# Designing a minibinder against a Bacillales acetyltransferase

How do we cover a patch of protein where greasy and charged groups sit side by side? This site on an acetyltransferase from Bacillales mixes aromatic and aliphatic side chains with glutamates, basic residues and loop backbone. Burying hydrocarbon is generally favorable, but a polar group that loses its water usually needs a new partner.

The target sequence is: MVTVRRARQEDAEKLLLHTRQILHESENMLTVPEEFQATVEEERQWIIDHGRPGNLLMTAWSGEELAGVLNFTRKTRKKISHIGMFGISIKEKYCNQGIGKQLIGTCLEWAKEEPGIEKVCLEVFSHNERGIHLYKKMGFQEEGRRIRHVKNFDGSYSDELLMYVFVK

Our starting binder, a helical protein of 81 residues, is: GGAEDFIEDALAQIFGEPRLTAEEVKRRIEDLTKEEVKEAYKTIKNALVPLLHMNASSLEDQYQMAKELVEALEKKLEEMS

In silico complex, binder last:
Amino acid sequence: MVTVRRARQEDAEKLLLHTRQILHESENMLTVPEEFQATVEEERQWIIDHGRPGNLLMTAWSGEELAGVLNFTRKTRKKISHIGMFGISIKEKYCNQGIGKQLIGTCLEWAKEEPGIEKVCLEVFSHNERGIHLYKKMGFQEEGRRIRHVKNFDGSYSDELLMYVFVK
Amino acid sequence: GGAEDFIEDALAQIFGEPRLTAEEVKRRIEDLTKEEVKEAYKTIKNALVPLLHMNASSLEDQYQMAKELVEALEKKLEEMS
Repeated sequence: MVTVRRARQEDAEKLLLHTRQILHESENMLTVPEEFQATVEEERQWIIDHGRPGNLLMTAWSGEELAGVLNFTRKTRKKISHIGMFGISIKEKYCNQGIGKQLIGTCLEWAKEEPGIEKVCLEVFSHNERGIHLYKKMGFQEEGRRIRHVKNFDGSYSDELLMYVFVK
Repeated sequence: GGAEDFIEDALAQIFGEPRLTAEEVKRRIEDLTKEEVKEAYKTIKNALVPLLHMNASSLEDQYQMAKELVEALEKKLEEMS
């Protein structure tokens, strides 16, 4: 049984290790392993910053193991402050078990209740078929595409899709 | 840019001015005390972390500026040690 809750400051080390694992197992992230040089203290500050109104950092747990993470950050400039963006990462071991739907569903219900948030956005690489399928299933639609915006390590190219859903 | 600006928030915290160029910041770093350089370094490093977690190439300008400022602050700390 997977439990979904907000990150706590004491989760900082597990969040750091989760991110390192995701970056090693997945080609779906912009950051590569050698670029991720955060310390545990810096990760703890990231958790603290996402405890502020308009932000959300959700964690999914299988027992004591961190299985997935969703981070949502609201835009701050006045004309675009109705928008927030999220990223999601789920360990390969835990994919295809409904955890992504659970995390995104919780985020969208929270965003519906959060004052001022109207539009939820994400960016995803076109080769991330699992991610795109999930986002469409949750009601996201493509609103833009950056052509050949990602050069993969094997020399191939992917587009970067801009997707959205309205919550208000 | 059009996303939230982690670097603007950091610069406002450090200098009270959110819209400084990398060149302007590098000049101001030269006038900081060692303790102010340490605090600026911590603040910029903390602004870099959310950029590393976001899968959003639209934030690349912020990432590049954060990296440039981290390098400048590290160099300054080395000079003062």

Nothing here is measured in an experiment; every structure and binding effect is a computational prediction. Each trial mutates the binder and is compared with the best design so far.

1. We change Tyr63 to Glu, and the design ranks lower. The tyrosine, in the binder's fourth helix, only grazes target Glu35, and the glutamate finds no lasting partner. Repulsion between the two acids is a plausible cause, although contacts also shift elsewhere. We keep the tyrosine.

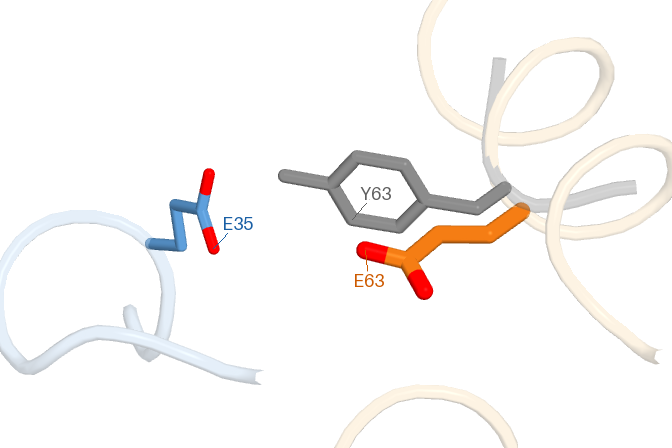
Tyr63 to Glu near target Glu35, with the old side chain gray, the new one orange and target residues blue. In every panel, a dashed line is a polar contact in that particular model; the description keeps to bonds found in a majority of the models.

2. Ala56 to Val leaves the ranking about the same. In the loop after the binder's third helix, alanine lightly touches target Leu30, Met85, Glu123 and Glu160. Valine rests more firmly against Glu123, but this brings no clear benefit, so alanine stays.

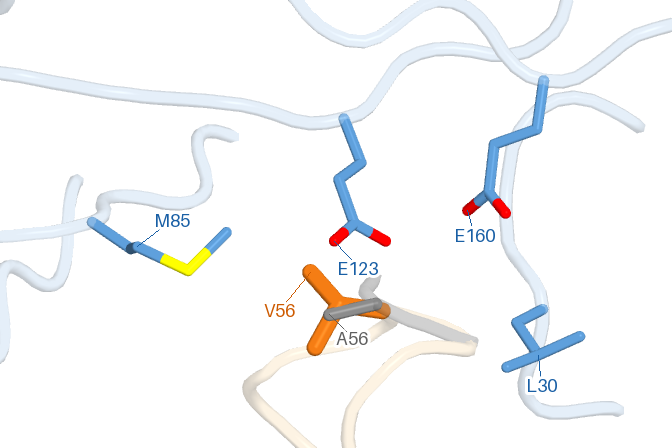
Ala56 to Val among target Leu30, Met85, Glu123 and Glu160.

3. Together, Pro50 to Ile and His53 to Phe are predicted to impair binding. Both sit in the third helix. Isoleucine lies against target Trp46, as proline does. Phenylalanine keeps histidine's contacts with target Thr19, Phe36 and Trp46, but presses on target Glu43 without the hydrogen bond. A larger, nonpolar ring may fit poorly there, though we cannot separate the two mutations.

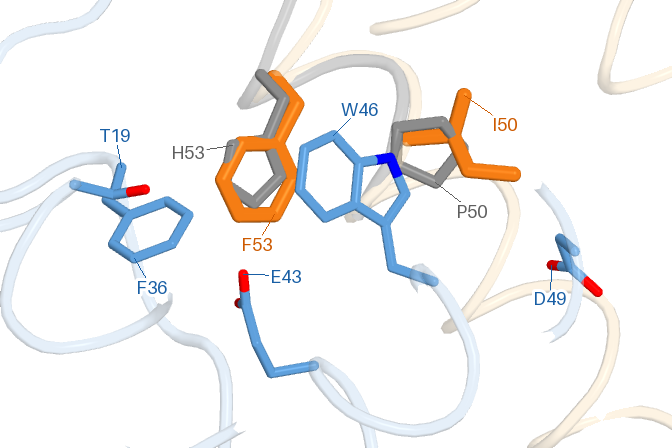
His53 to Phe and Pro50 to Ile, with target Thr19, Phe36, Glu43 and Trp46.

4. With Lys45 to Ser and Ser57 to Asn, the modelled interface deteriorates. Shortening the third-helix lysine removes its salt bridge to target Glu42. In the loop, asparagine lies against target Leu30, His149 and Glu160 and retains hydrogen bonds to Glu123 and Glu160, but loses serine's bond to His149. Either mutation could be responsible.

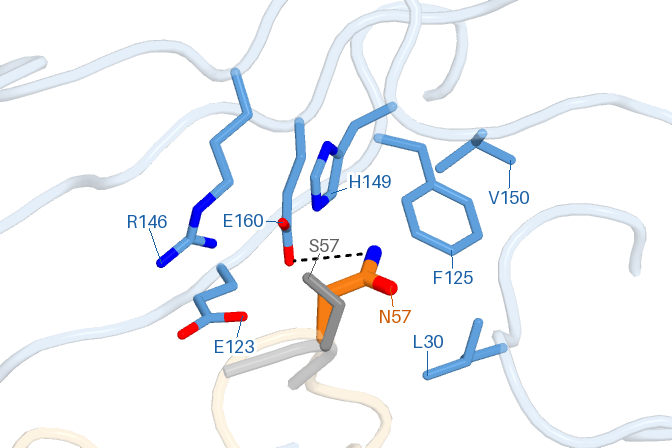
Ser57 to Asn, with target residues including Leu30, Glu123, His149 and Glu160.

5. For Met54 to Val with Asn55 to Lys, the predicted effect is negative. At the end of the third helix, valine gives up methionine's light contact with target Asn71 and Met85. Next door, lysine still touches target Met29, but trades asparagine's hydrogen bonds to the backbone of target Asn28 and Leu30 for one to that of Ile88. Loosening the hold on that target loop may contribute.

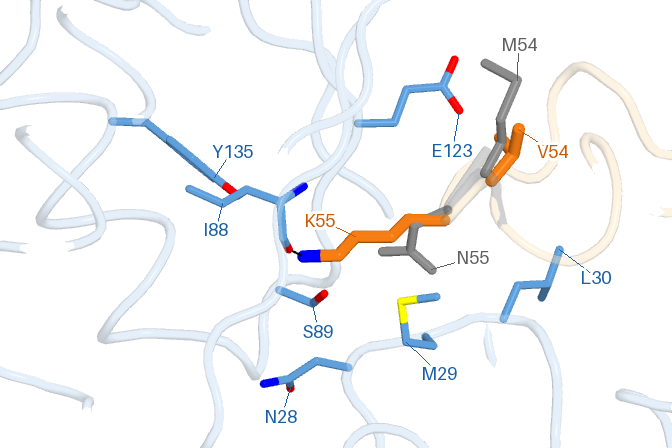
Asn55 to Lys and Met54 to Val, with target residues including Asn28, Met29, Leu30 and Ile88.

6. Glu4 to Leu is expected neither to help nor to hurt. This first-helix position keeps its contacts with target Thr73 and Lys75, reaches Met85 and gains a backbone hydrogen bond with Arg74. The extra contacts do not translate into a higher rank, and we retain glutamate.

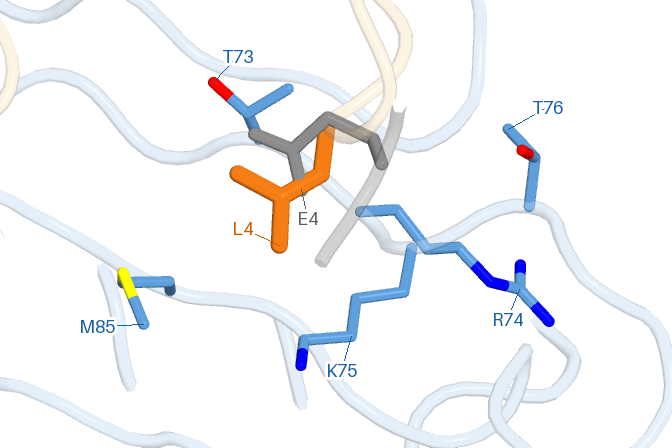
Glu4 to Leu beside target Thr73, Arg74, Lys75, Thr76 and Met85.

7. Changing Ala56 to Tyr has an essentially neutral predicted effect. Where alanine only brushes the surface, tyrosine settles against target Met85, Leu122 and Glu123 and hydrogen-bonds to the backbone of Phe86. Taken with valine, this suggests a position that has room for bulk but does not reward it.

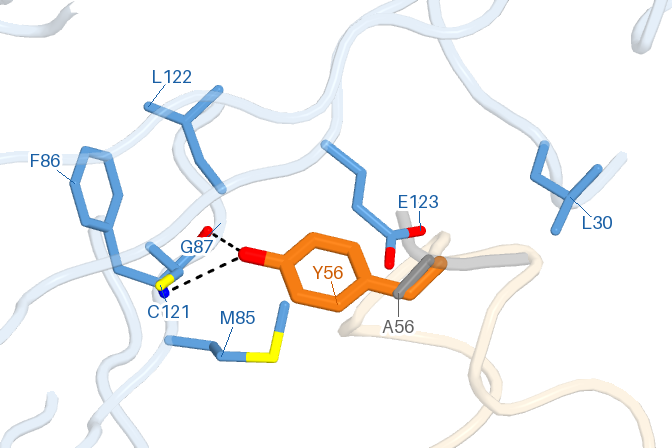
Ala56 to Tyr, with target residues including Met85, Phe86, Leu122 and Glu123.

8. We combine Asn46 to His with Asn55 to Leu, and the design ranks far lower. In the third helix, histidine keeps the contact with target Gln45 and adds Glu42. Leucine still meets target Met29, but its side chain cannot hydrogen-bond to the backbone of Asn28 or Leu30. Covering that backbone without a polar partner is a likely cost, though neither mutation is tested alone.

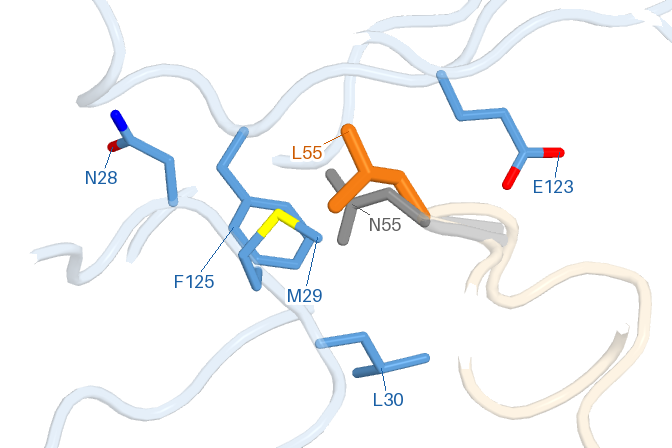
Asn55 to Leu, with target residues including Asn28, Met29 and Leu30.

9. His53 to Tyr is predicted to impair binding severely. Tyrosine preserves histidine's contacts with target Thr19, Phe36 and Trp46, still hydrogen-bonds to Glu43 and even adds a bond to Thr19. The contacts do not explain the drop; perhaps the longer side chain is hard to accommodate.

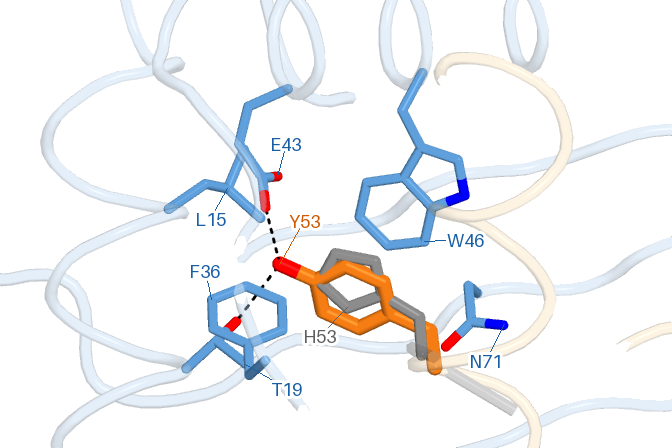
His53 to Tyr, with target residues including Thr19, Phe36, Glu43 and Trp46.

10. After Ala3 to Phe, the ranking hardly moves. Alanine, near the start of the first helix, skims target Lys75, whereas phenylalanine lies against the target's Arg52 and Asn55. This alternative patch seems to offer no advantage, and the starting binder remains the best design so far.

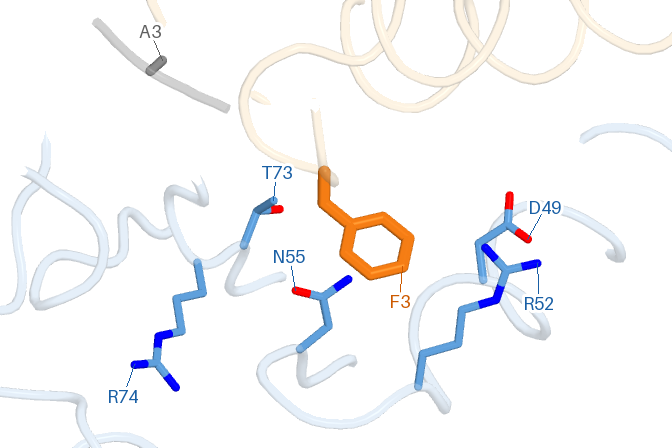
Ala3 to Phe, with the old binder laid onto the new pose, near target Asp49, Arg52, Asn55, Thr73 and Arg74.

11. With Leu52 to Lys and Ala56 to Gln, the modelled interface deteriorates sharply. The third-helix leucine sits against target Glu35 and Phe36, its backbone bonded to Thr31, while alanine makes only light contacts. The mutant cannot be placed reliably, so we have no new contacts to read. Since position 56 tolerates two other substitutions, suspicion falls on losing the leucine, but glutamine is not cleared.

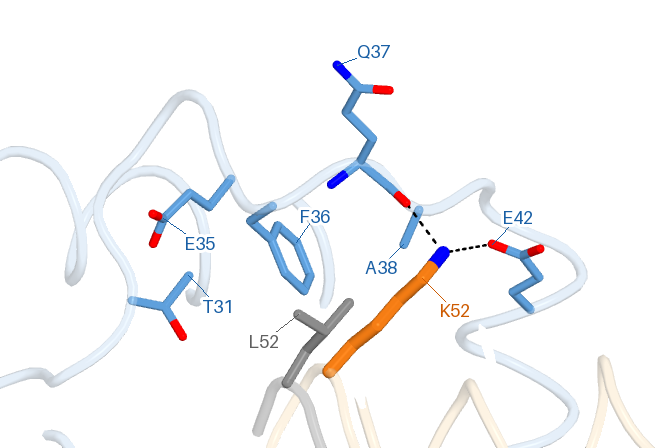
Leu52 to Lys, with target residues including Thr31, Glu35 and Phe36.

12. His53 to Leu is predicted to leave binding about unchanged. Leucine maintains the contacts with target Thr19, Phe36 and Trp46 without bonding to Glu43, while binder Leu52 and Met54 gain some packing. Apparently a medium-sized hydrophobic residue can make up for that hydrogen bond. With no clear gain, histidine stays.

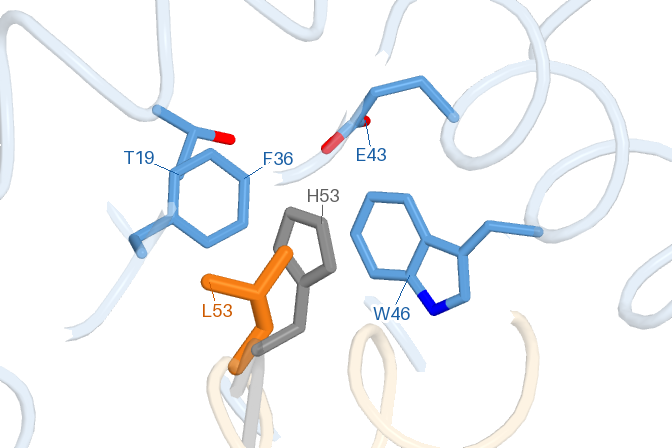
His53 to Leu among target Thr19, Phe36, Glu43 and Trp46.

13. We pair Asn55 to Asp with Ser57 to Thr, and the modelled interface improves. Asparagine bonds to the backbone of target Asn28 and Leu30; aspartate instead engages the backbone of Leu30 and Thr31 and the Thr31 side chain, while nestling against Met29 and Leu30. A carboxylate is well suited to such amide and hydroxyl donors. Threonine loses serine's bond to target His149 and its backbone bond to Glu160, but keeps the other bonds to Glu123 and Glu160. With its extra methyl group, it also packs against Leu30, His149 and Glu160. We cannot divide the credit, and both mutations are carried forward.

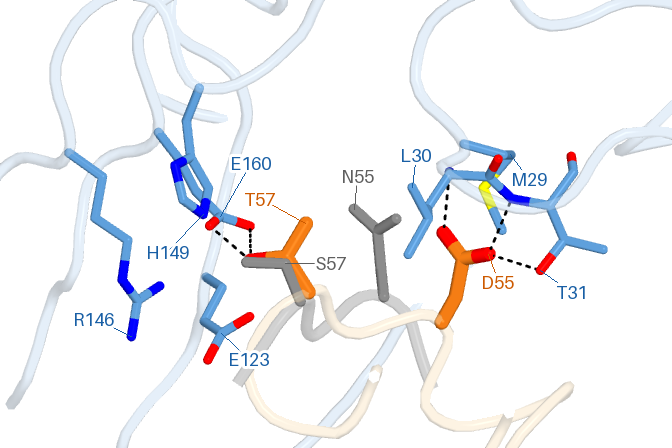
Ser57 to Thr and Asn55 to Asp, with target Met29, Leu30, Thr31, Glu123, Arg146, His149 and Glu160.

14. On this new background, His53 to Thr is expected to hurt. Histidine touches target Thr19, Phe36, Glu43 and Trp46 and hydrogen-bonds to Glu43, whereas threonine reaches only Trp46. The short side chain probably leaves the pocket underfilled, and we keep histidine.

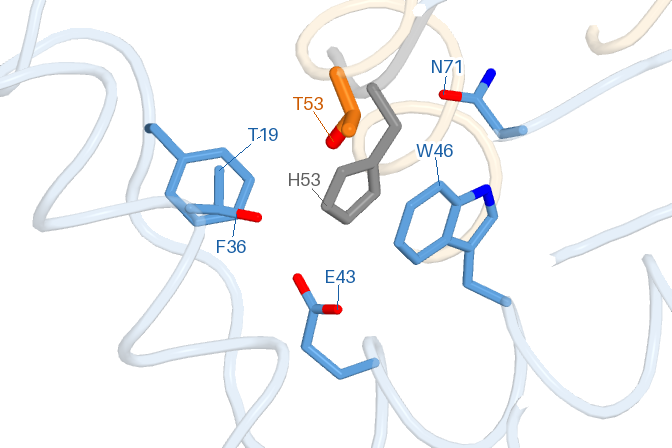
His53 to Thr among target Thr19, Phe36, Glu43, Trp46 and Asn71.

15. Lys26 to Arg ranks about level with the best design so far. Neither side chain makes sustained contact with the target from this second-helix position. Elsewhere, binder Glu4 gains a salt bridge to target Arg77, and binder Asp5 a bond to the backbone of target Thr76, without evident benefit. Lysine stays.

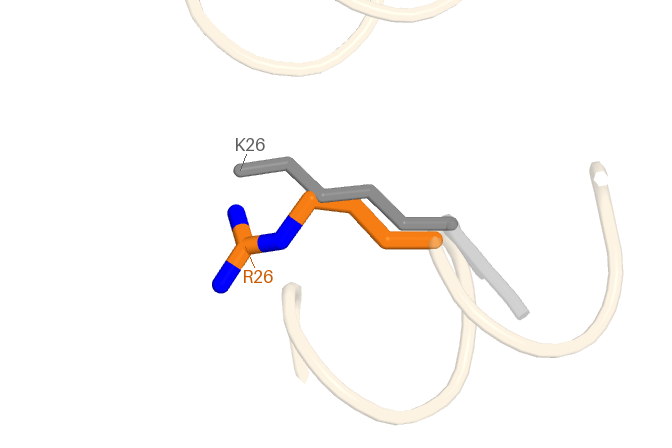
Lys26 to Arg, with no target residue close enough to be drawn.

16. For Pro50 to Ala, the predicted effect is positive. Proline rests on target Trp46, which alanine only brushes, and binder Val49 loses that contact too. Meanwhile, binder Lys45 gains a hydrogen bond to the backbone of target Gln37, and binder Leu52 gains contact with target Glu35. Proline lacks the amide hydrogen that helical bonding uses, so replacing it may let the third helix seat better. We keep the alanine.

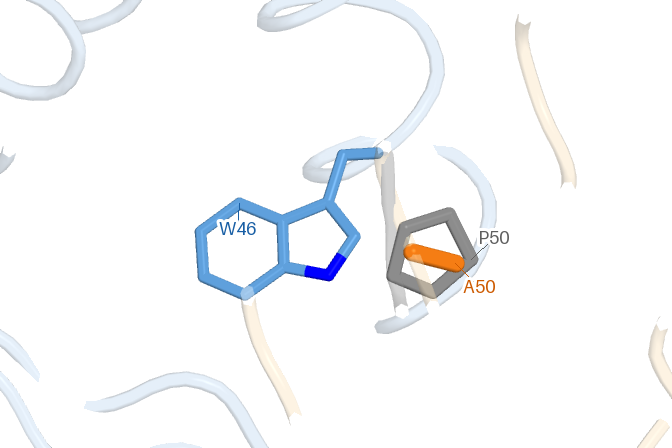
Pro50 to Ala beside target Trp46.

The best design overall carries Pro50 to Ala, Asn55 to Asp and Ser57 to Thr. It ranks far higher than the start, and its interface is predicted with confidence.

Its sequence is: GGAEDFIEDALAQIFGEPRLTAEEVKRRIEDLTKEEVKEAYKTIKNALVALLHMDATSLEDQYQMAKELVEALEKKLEEMS

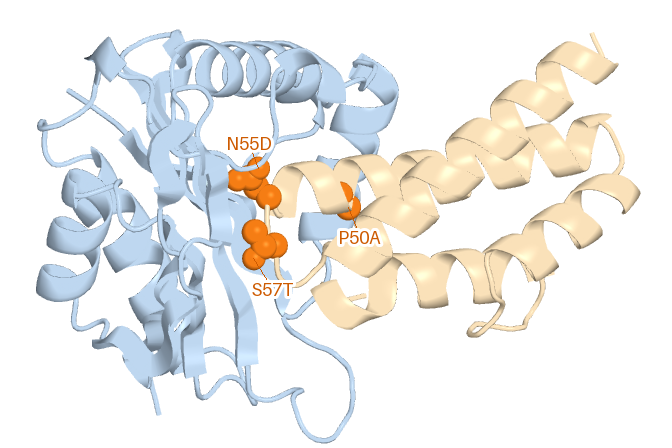
The whole final complex, with the target pale blue, the binder pale orange and side chains that differ from the start as orange spheres.

So what does this target want? The predictions favor an interface carried by the binder's third helix and the loop after it. Along the helix, they favor alanine over proline at 50, and a medium-sized histidine or leucine at 53 to fill the pocket beside target Phe36 and Trp46. Paired mutations also suggest keeping Lys45 opposite target Glu42 and the hydrophobic Leu52 against target Phe36. In the loop, the preferred combination is compact and polar: Asp55 accepting hydrogen bonds from target Leu30 and Thr31, with Thr57 bonding to target Glu123, Arg146 and Glu160.

The predictions argue against tyrosine or threonine at binder position 53 and glutamate at 63. Less certainly, because other mutations accompany them, they disfavor lysine at 52, phenylalanine at 53, and leucine or lysine at 55. Extra hydrophobic contact at 3, 4 or 56 earns nothing clear, so the modelled site appears to reward fit and matched polar groups more than added contact.